# Remodelling a nanobody against a PqqD family protein

Our target is a PqqD family protein, or possibly one domain of it, from an unclassified member of candidate division Zixibacteria: MNNSDKKSPLEREPYSYRVITDNKVFIYKENRLLIMLRNNQAEDFIKKIGELEGPKAQKYMAKLAEELGPGI

We start from this nanobody: QVQLQESGGGLVQAGGSLRLTCALSERISSNYLMGWFRQPPGKEREFVASLIWRSGRTHYTDSVKGRFTISRDNAENTLYLQMNSLKTEDTAVYYCAAADLSILGGGRAYDYWGQGTQVTVSS

In silico complex, binder last:
Amino acid sequence: MNNSDKKSPLEREPYSYRVITDNKVFIYKENRLLIMLRNNQAEDFIKKIGELEGPKAQKYMAKLAEELGPGI
Amino acid sequence: QVQLQESGGGLVQAGGSLRLTCALSERISSNYLMGWFRQPPGKEREFVASLIWRSGRTHYTDSVKGRFTISRDNAENTLYLQMNSLKTEDTAVYYCAAADLSILGGGRAYDYWGQGTQVTVSS
């Protein structure tokens, strides 16, 4: 498997997020709402996302999608 | 689109203080995340501190807690990093960064970056 295959999915930046309040965050994949984080989960997300740059932010959101939802 | 410019870097003795300034090109809306990052010589850029504009909530990397303070001035449209009790390991290029948290589809933590300002701490 070549390097371009491993990098392409997250390089397209399929994940995005919107902070509604300090305790309510929406995470999207391909502009479709995937996860709503509340309370401590939202606060932890805002803290963690603020520590990350670009590709690492995508990996973090992908990991949350695996942990908190069935994915797709 | 916001443009960021850092200033205030320089050479300082260990134990000294320095205040970094980040000038923003437009008035900041209440829903911004601001950050300071640094890149030590030969290392990857690392997180230093962040501030949520609306709530005033701040976060710091462990190595700077108690020594650095991130703050802002609404009237001057400016972000600051006050650095006290400086150590040689604080030597780095410091970057200001910003993210508009209200934009649907923002896939990165920070979309806007300054050019960086050099801080050198000598023993």

Numbering runs sequentially along each chain, without an antibody scheme. Every structure and binding outcome here is computed, and nothing has been measured.

Let's look at the site. The target offers a strand from Y15 to V19, a loop bearing D22, and a helix with E43, I46, K47, G50 and E51, followed by E53 and G54. The nanobody's CDR2 meets D22 and the helix, while CDR3 reaches both strand and helix. Its framework joins in too, with R45 forming a salt bridge to the target's E53.

Each variant adds two replacements to the running best, which for now is the starting design.

## H to R at position 59, A to P at position 109

The predicted effect of this pair on binding is detrimental. In the starting design, H59 of CDR2 rests against the target's K47, and A109 of CDR3 against its I49. Arginine could repel that lysine, and proline could strain the loop, but the variant has no reliable pose to check.

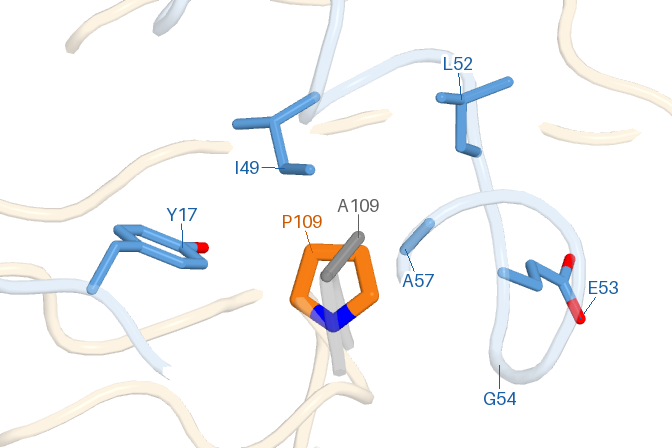
A to P at position 109 near the target's Y17, I49 and L52, with the old side chain gray, the new one orange and the target blue. The close-ups each come from a single predicted structure, whose polar contacts are dashed; the text counts only contacts that most of the models share.

## L to P at position 33, G to Y at position 105

Set against the running best, this variant is predicted to bind far worse. L33 in CDR1 only grazes the target's G50, and G105 in CDR3 its S16 and N31. Afterwards, the complex cannot be modelled with confidence. Such light contacts explain little, so I suspect the backbone: proline restricts it, and losing glycine removes flexibility.

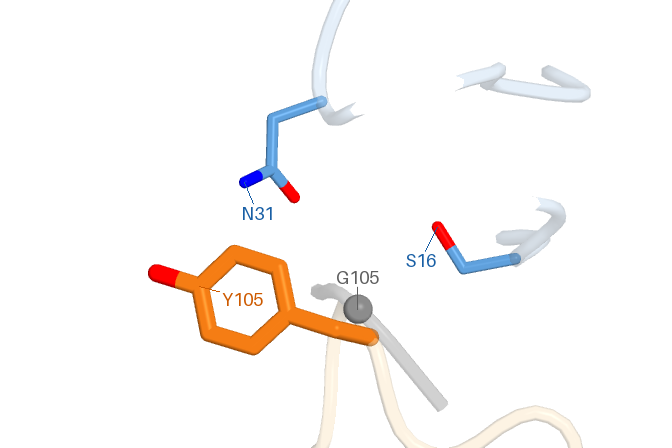
G to Y at position 105, with the target's S16 and N31.

## S to R at position 55, G to S at position 105

Predicted affinity is roughly maintained. In CDR2, arginine turns a hydrogen bond with the target's D22 into a salt bridge. S105 now lies against the target's Y17 and bonds to it, backbone to backbone, while the binder's L101 loses that tyrosine. New contacts, then, need not bring a net gain.

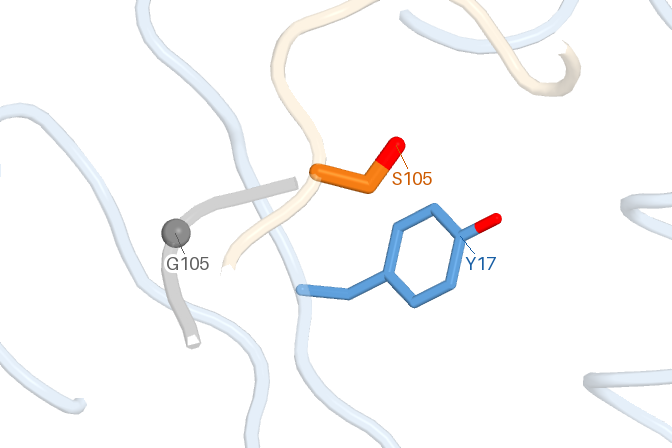
G to S at position 105 beside the target's Y17, with the old binder overlaid on the new pose.

## S to T at position 102, I to V at position 103

We'd expect binding on par with the running best's. These CDR3 positions skim the target's R18 and Y17, respectively, before and after. Conservative replacements at the fringe plausibly matter little, and contacts gained in CDR2 bring no clear benefit.

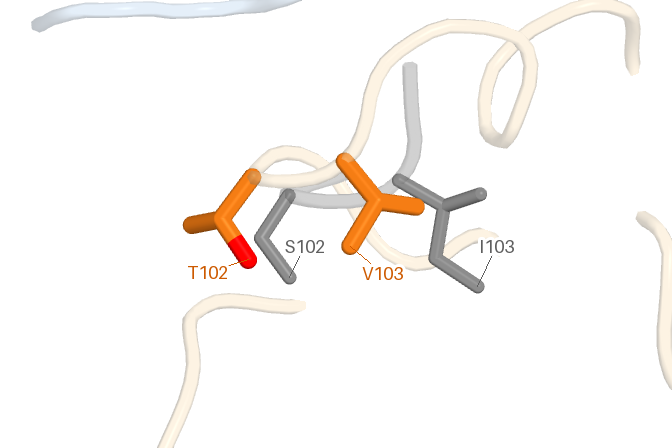
S to T at position 102 and I to V at position 103, with no target residue near enough to draw.

## L to S at position 104, G to R at position 105

The computed effect on binding is about neutral. Serine gives up leucine's packing on the target's Y28, while R105 makes the backbone bond to Y17 that we saw with serine there. The binder's R108 also loses its salt bridge to E13. Gains and losses may simply cancel.

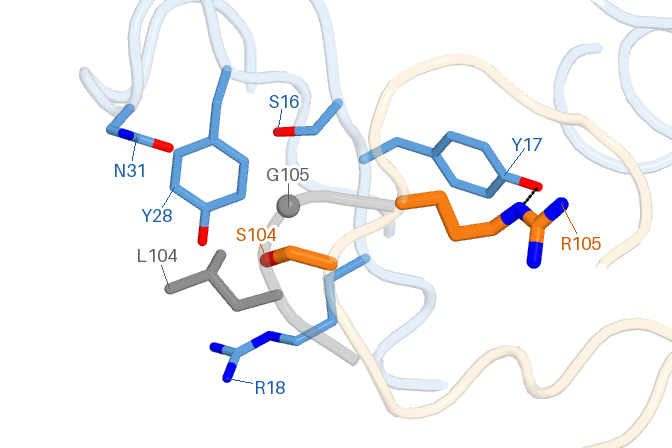
L to S at position 104 and G to R at position 105, among the target's S16, Y17, R18 and Y28.

## S to A at position 55, Y to W at position 110

This variant is predicted to bind worse than the running best, and its pose is uncertain. S55 had a hydrogen bond to the target's D22, and Y110 in CDR3 had one to the backbone of G50. Both replacements remove a hydroxyl, so either could be responsible.

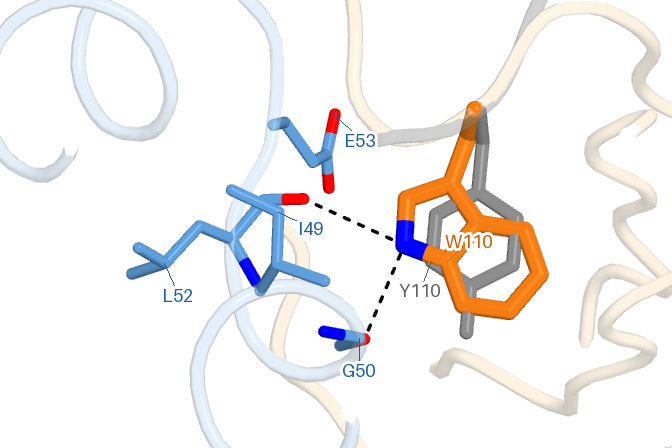
Y to W at position 110, near the target's I49, G50 and E53.

## R to G at position 57, G to A at position 105

Predicted affinity improves greatly, and both replacements enter the running best. R57 in CDR2 only brushed the target's D22 and E43, and glycine brushes E43 and K47. But the pose shifts: the binder's L33 now packs against I46, and its I52 against E43 and K47. A105 meets the target's Y17 and bonds to its backbone.

Serine and arginine made that same bond without a net gain. So perhaps removing the long side chain at 57 lets the nanobody settle against the helix, though neither replacement is tested alone.

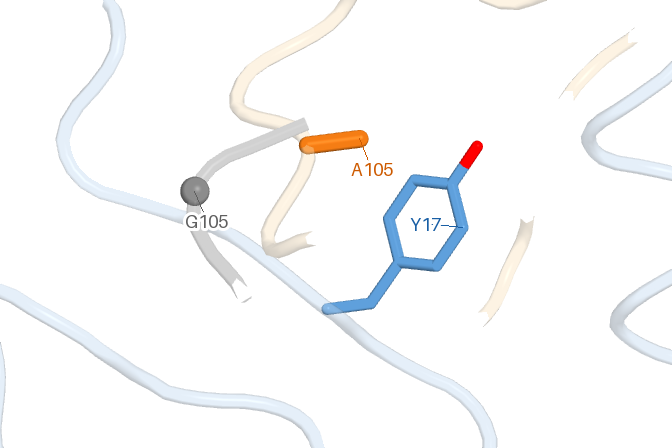
G to A at position 105 beside the target's Y17, with the old binder overlaid on the new pose.

## L to Y at position 101, G to D at position 106

We'd expect much weaker binding than the running best's. L101 in CDR3 spans the target's V19 and I46 and bonds to V19's backbone, while G106 uses its backbone to bond to Q58. No dependable pose emerges for the variant. Tyrosine may crowd the hydrophobic patch, or aspartate may sit poorly near the target's E13.

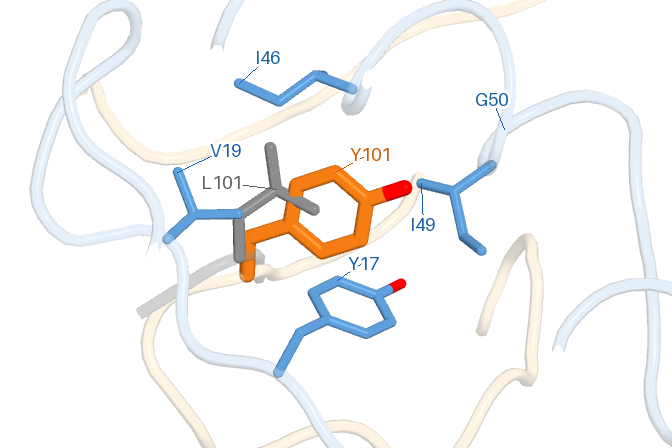
L to Y at position 101, among the target's Y17, V19 and I46.

## S to N at position 55, G to T at position 57

The modelled effect on binding is unfavorable. N55 reaches the target's D22 with a hydrogen bond, and T57, like glycine, hardly touches the helix. Yet the binder's I52 loses E43 and K47, and its L101 loses I46. That helix packing seems worth more than the contacts gained.

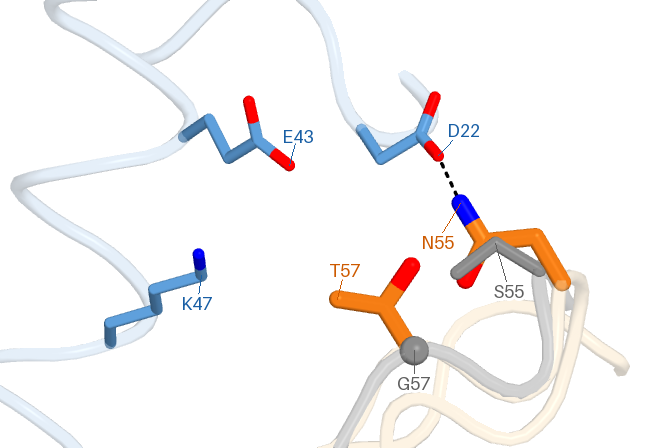
S to N at position 55 and G to T at position 57 near the target's D22, E43 and K47, with the old binder overlaid on the new pose.

## L to V at position 33, L to G at position 104

Against the running best, predicted binding is far worse, with no trustworthy pose. The binder's L33 was touching the target's I46, and L104 was covering S16, Y17, R18 and Y28. Shortening both leucines probably strips packing from helix and strand at once.

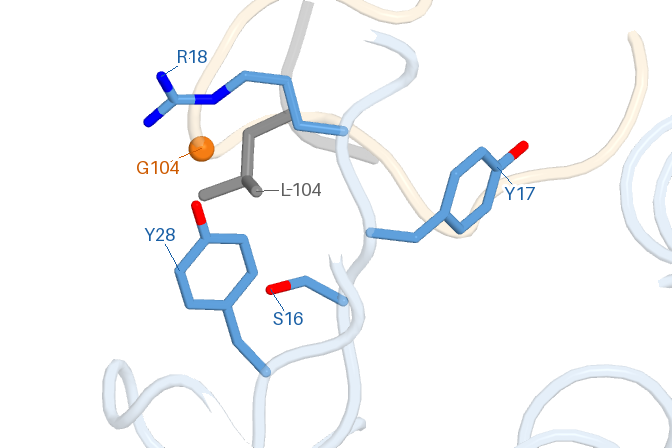
L to G at position 104, over the target's S16, Y17, R18 and Y28.

## S to K at position 55, L to E at position 104

Predicted affinity worsens. K55, like the serine before it, makes only glancing contact. E104 gains a hydrogen bond to the target's S16 and a salt bridge to R18, but stops packing on Y17 and Y28. Exposed polar bonds compete with water, and may not repay the lost hydrophobic contact.

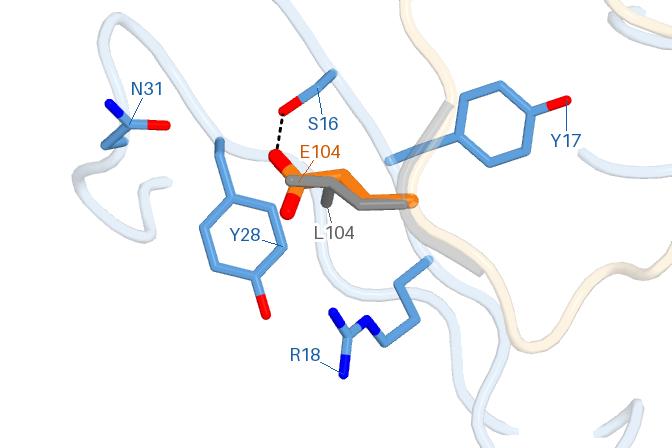
L to E at position 104, with the target's S16, R18 and Y28.

## G to D at position 57, A to P at position 105

Here we'd expect far weaker binding. D57 puts a negative charge close to the target's D22. P105 touches the target's N31 instead of Y17, and the backbone bond disappears, as fits a residue with no amide hydrogen. The binder's L33 and I52 also lose helix contacts. Either replacement could do the damage.

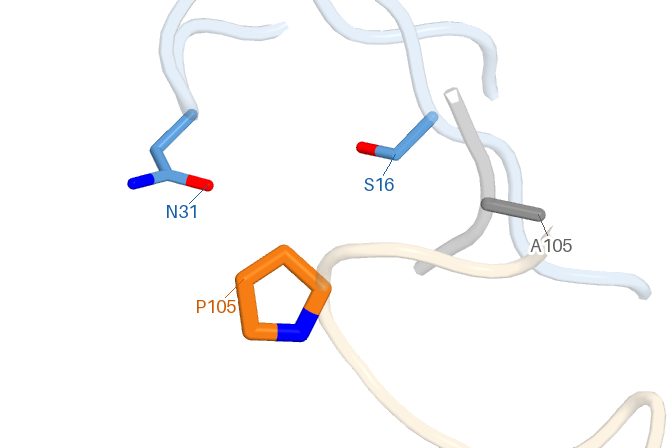
A to P at position 105 near the target's S16 and N31, with the old binder overlaid on the new pose.

## I to R at position 103, G to Y at position 106

The predicted effect is favorable, and we carry both forward. R103 stays at the fringe of the target's Y17 and R18, as isoleucine did. Y106 keeps the backbone bond to Q58 and adds packing against E13 and S16. The ring's extra surface is the likelier explanation, though it isn't isolated.

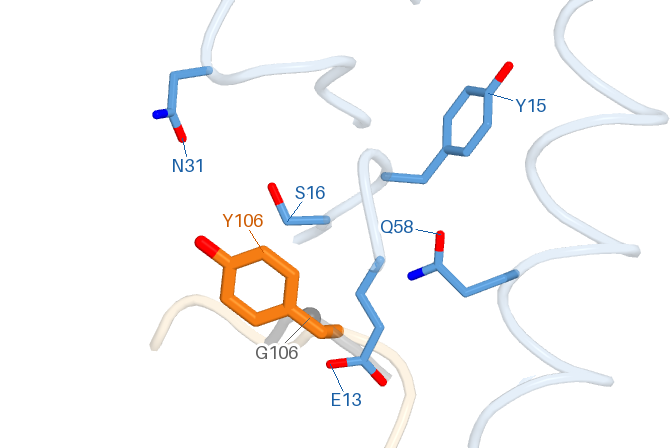
G to Y at position 106, with the target's E13, S16 and Q58.

## G to M at position 107, R to Y at position 108

This variant is predicted to bind better and becomes the running best. M107 preserves glycine's backbone bond to the target's G54 while packing against E13, G54 and P55. R108 was by now hardly touching E13, whereas Y108 lies on E53 and G54. The binder's N31 also picks up the target's V19. CDR3 appears to profit from covering more surface with its backbone bonds intact.

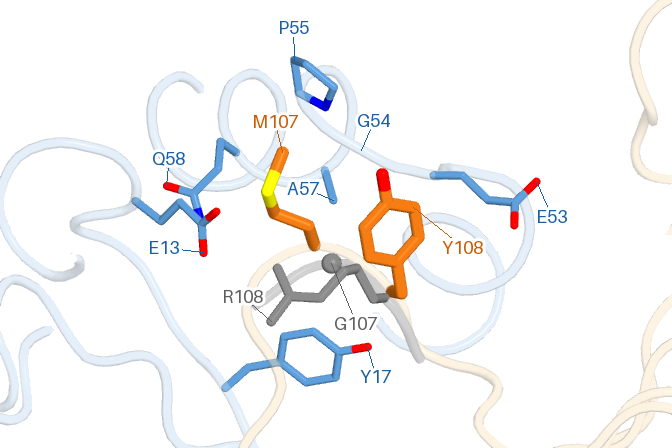
G to M at position 107 and R to Y at position 108, with the target's E13, E53, G54 and P55.

## L to R at position 104, Y to H at position 110

Computed affinity falls sharply. R104 gains a hydrogen bond to the target's N31 but loses Y17 and R18, whose positive charge may repel it. H110 still touches the target's G50, but the bond to its backbone is gone, probably because histidine is shorter. The binder's N31 also lets go of V19.

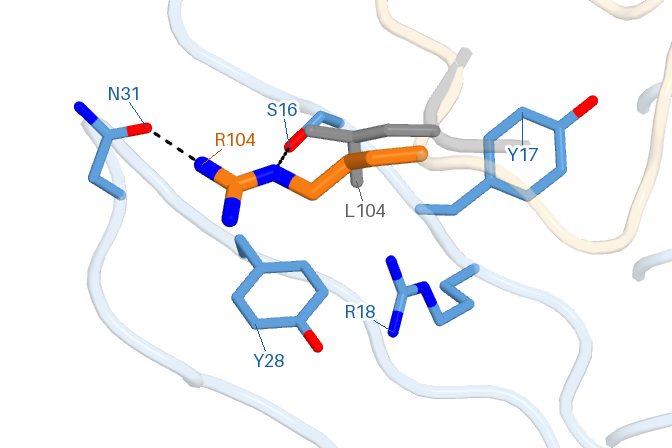
L to R at position 104, with the target's S16, R18, Y28 and N31.

## R to I at position 54, Y to F at position 108

We'd expect binding well below the running best's. Isoleucine removes the salt bridge between R54 in CDR2 and the target's D22. F108 shifts onto the target's Y17, I49 and G50 and bonds to G54's backbone, while the binder's N31 loses V19. The missing salt bridge is a plausible cause, but so is the rearrangement.

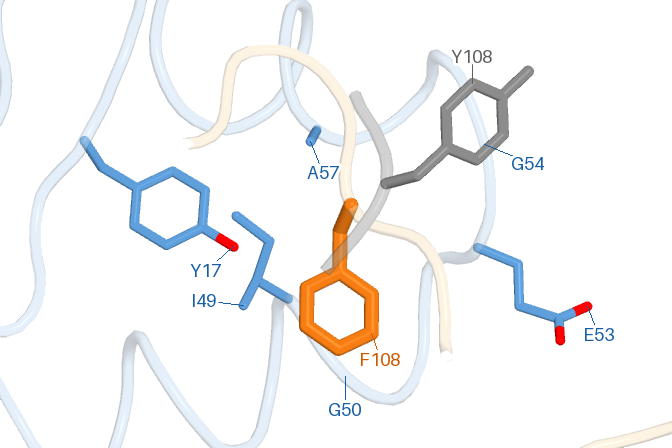
Y to F at position 108, among the target's Y17, I49, G50 and G54.

## Y to I at position 106, Y to E at position 110

The predicted effect is strongly detrimental, and the pose is unreliable. We lose the ring that covered the target's E13 and S16, and the hydroxyl that presumably reached G50. Glutamate would also bring negative charge near the target's E51 and E53.

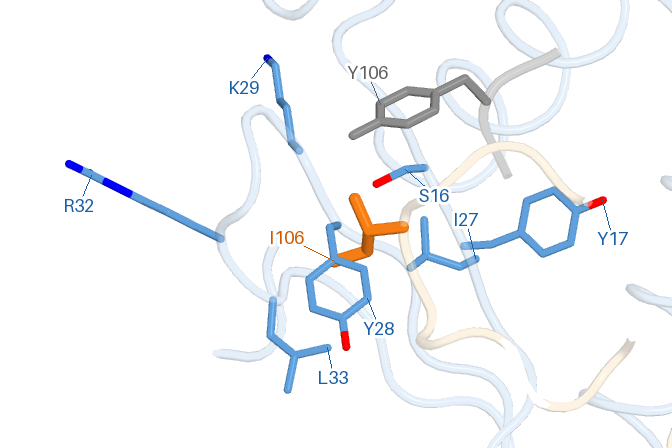
Y to I at position 106 near the target's S16, Y17 and Y28, with the variant overlaid on the earlier design's pose.

## G to K at position 57, A to H at position 109

Compared with the running best, modelled binding is far worse. Both old residues scarcely touched the target. Now K57 forms a salt bridge with its E43, and H109 hydrogen-bonds to Y17 and the backbones of I49 and L52. Yet the binder's I52 again loses E43 and K47. The larger side chains may be propping the surfaces apart.

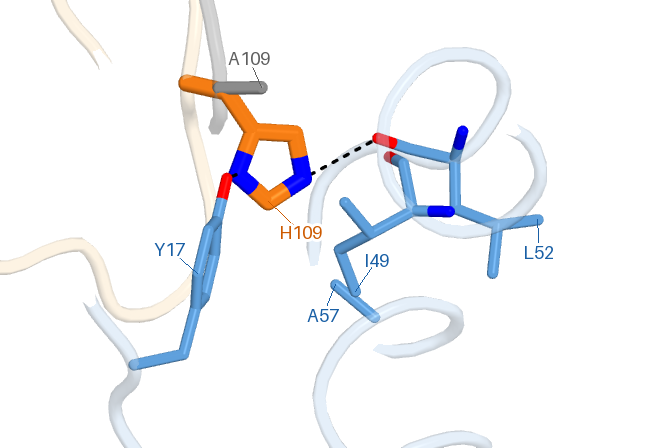
A to H at position 109, with the target's Y17, I49 and L52.

## What this target wants

The best design overall carries G57, R103, A105, Y106, M107 and Y108. It has a confidently modelled interface and is predicted to bind far better than the start.

Here is its sequence: QVQLQESGGGLVQAGGSLRLTCALSERISSNYLMGWFRQPPGKEREFVASLIWRSGGTHYTDSVKGRFTISRDNAENTLYLQMNSLKTEDTAVYYCAAADLSRLAYMYAYDYWGQGTQVTVSS

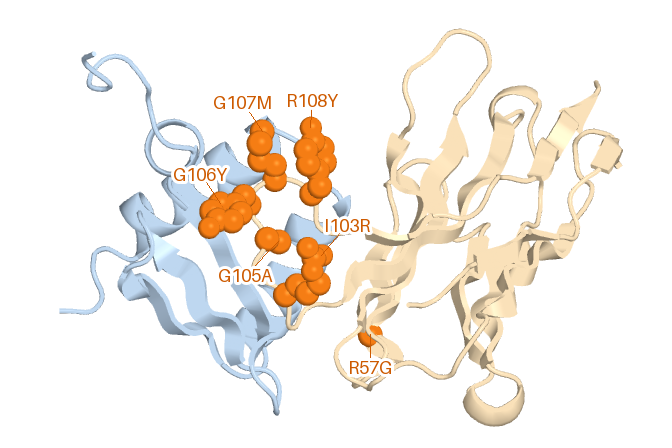
The final complex, with the target pale blue, the binder pale orange and side chains that differ from the start as orange spheres.

Because replacements come in pairs, what we infer about single positions is tentative. The predictions favor a CDR3 held by backbone bonds: L101 to the target's V19, A105 to Y17, Y106 to Q58 and M107 to G54. Around these they favor packing, with leucines at binder positions 101 and 104, tyrosines at 106 and 108, and methionine at 107.

Against the helix, they favor the binder's hydrophobic L33 and I52, its H59 and Y110 for hydrogen bonds, and small residues at 57 and 109. The binder's R45 and R54 complement the target's acidic E53 and D22.

They disfavor proline at binder positions 33, 105 and 109, charge at 104, a side chain at 57, and giving up tyrosine at 110. Above all, a new salt bridge or hydrogen bond is not predicted to pay when it costs the packing already in place.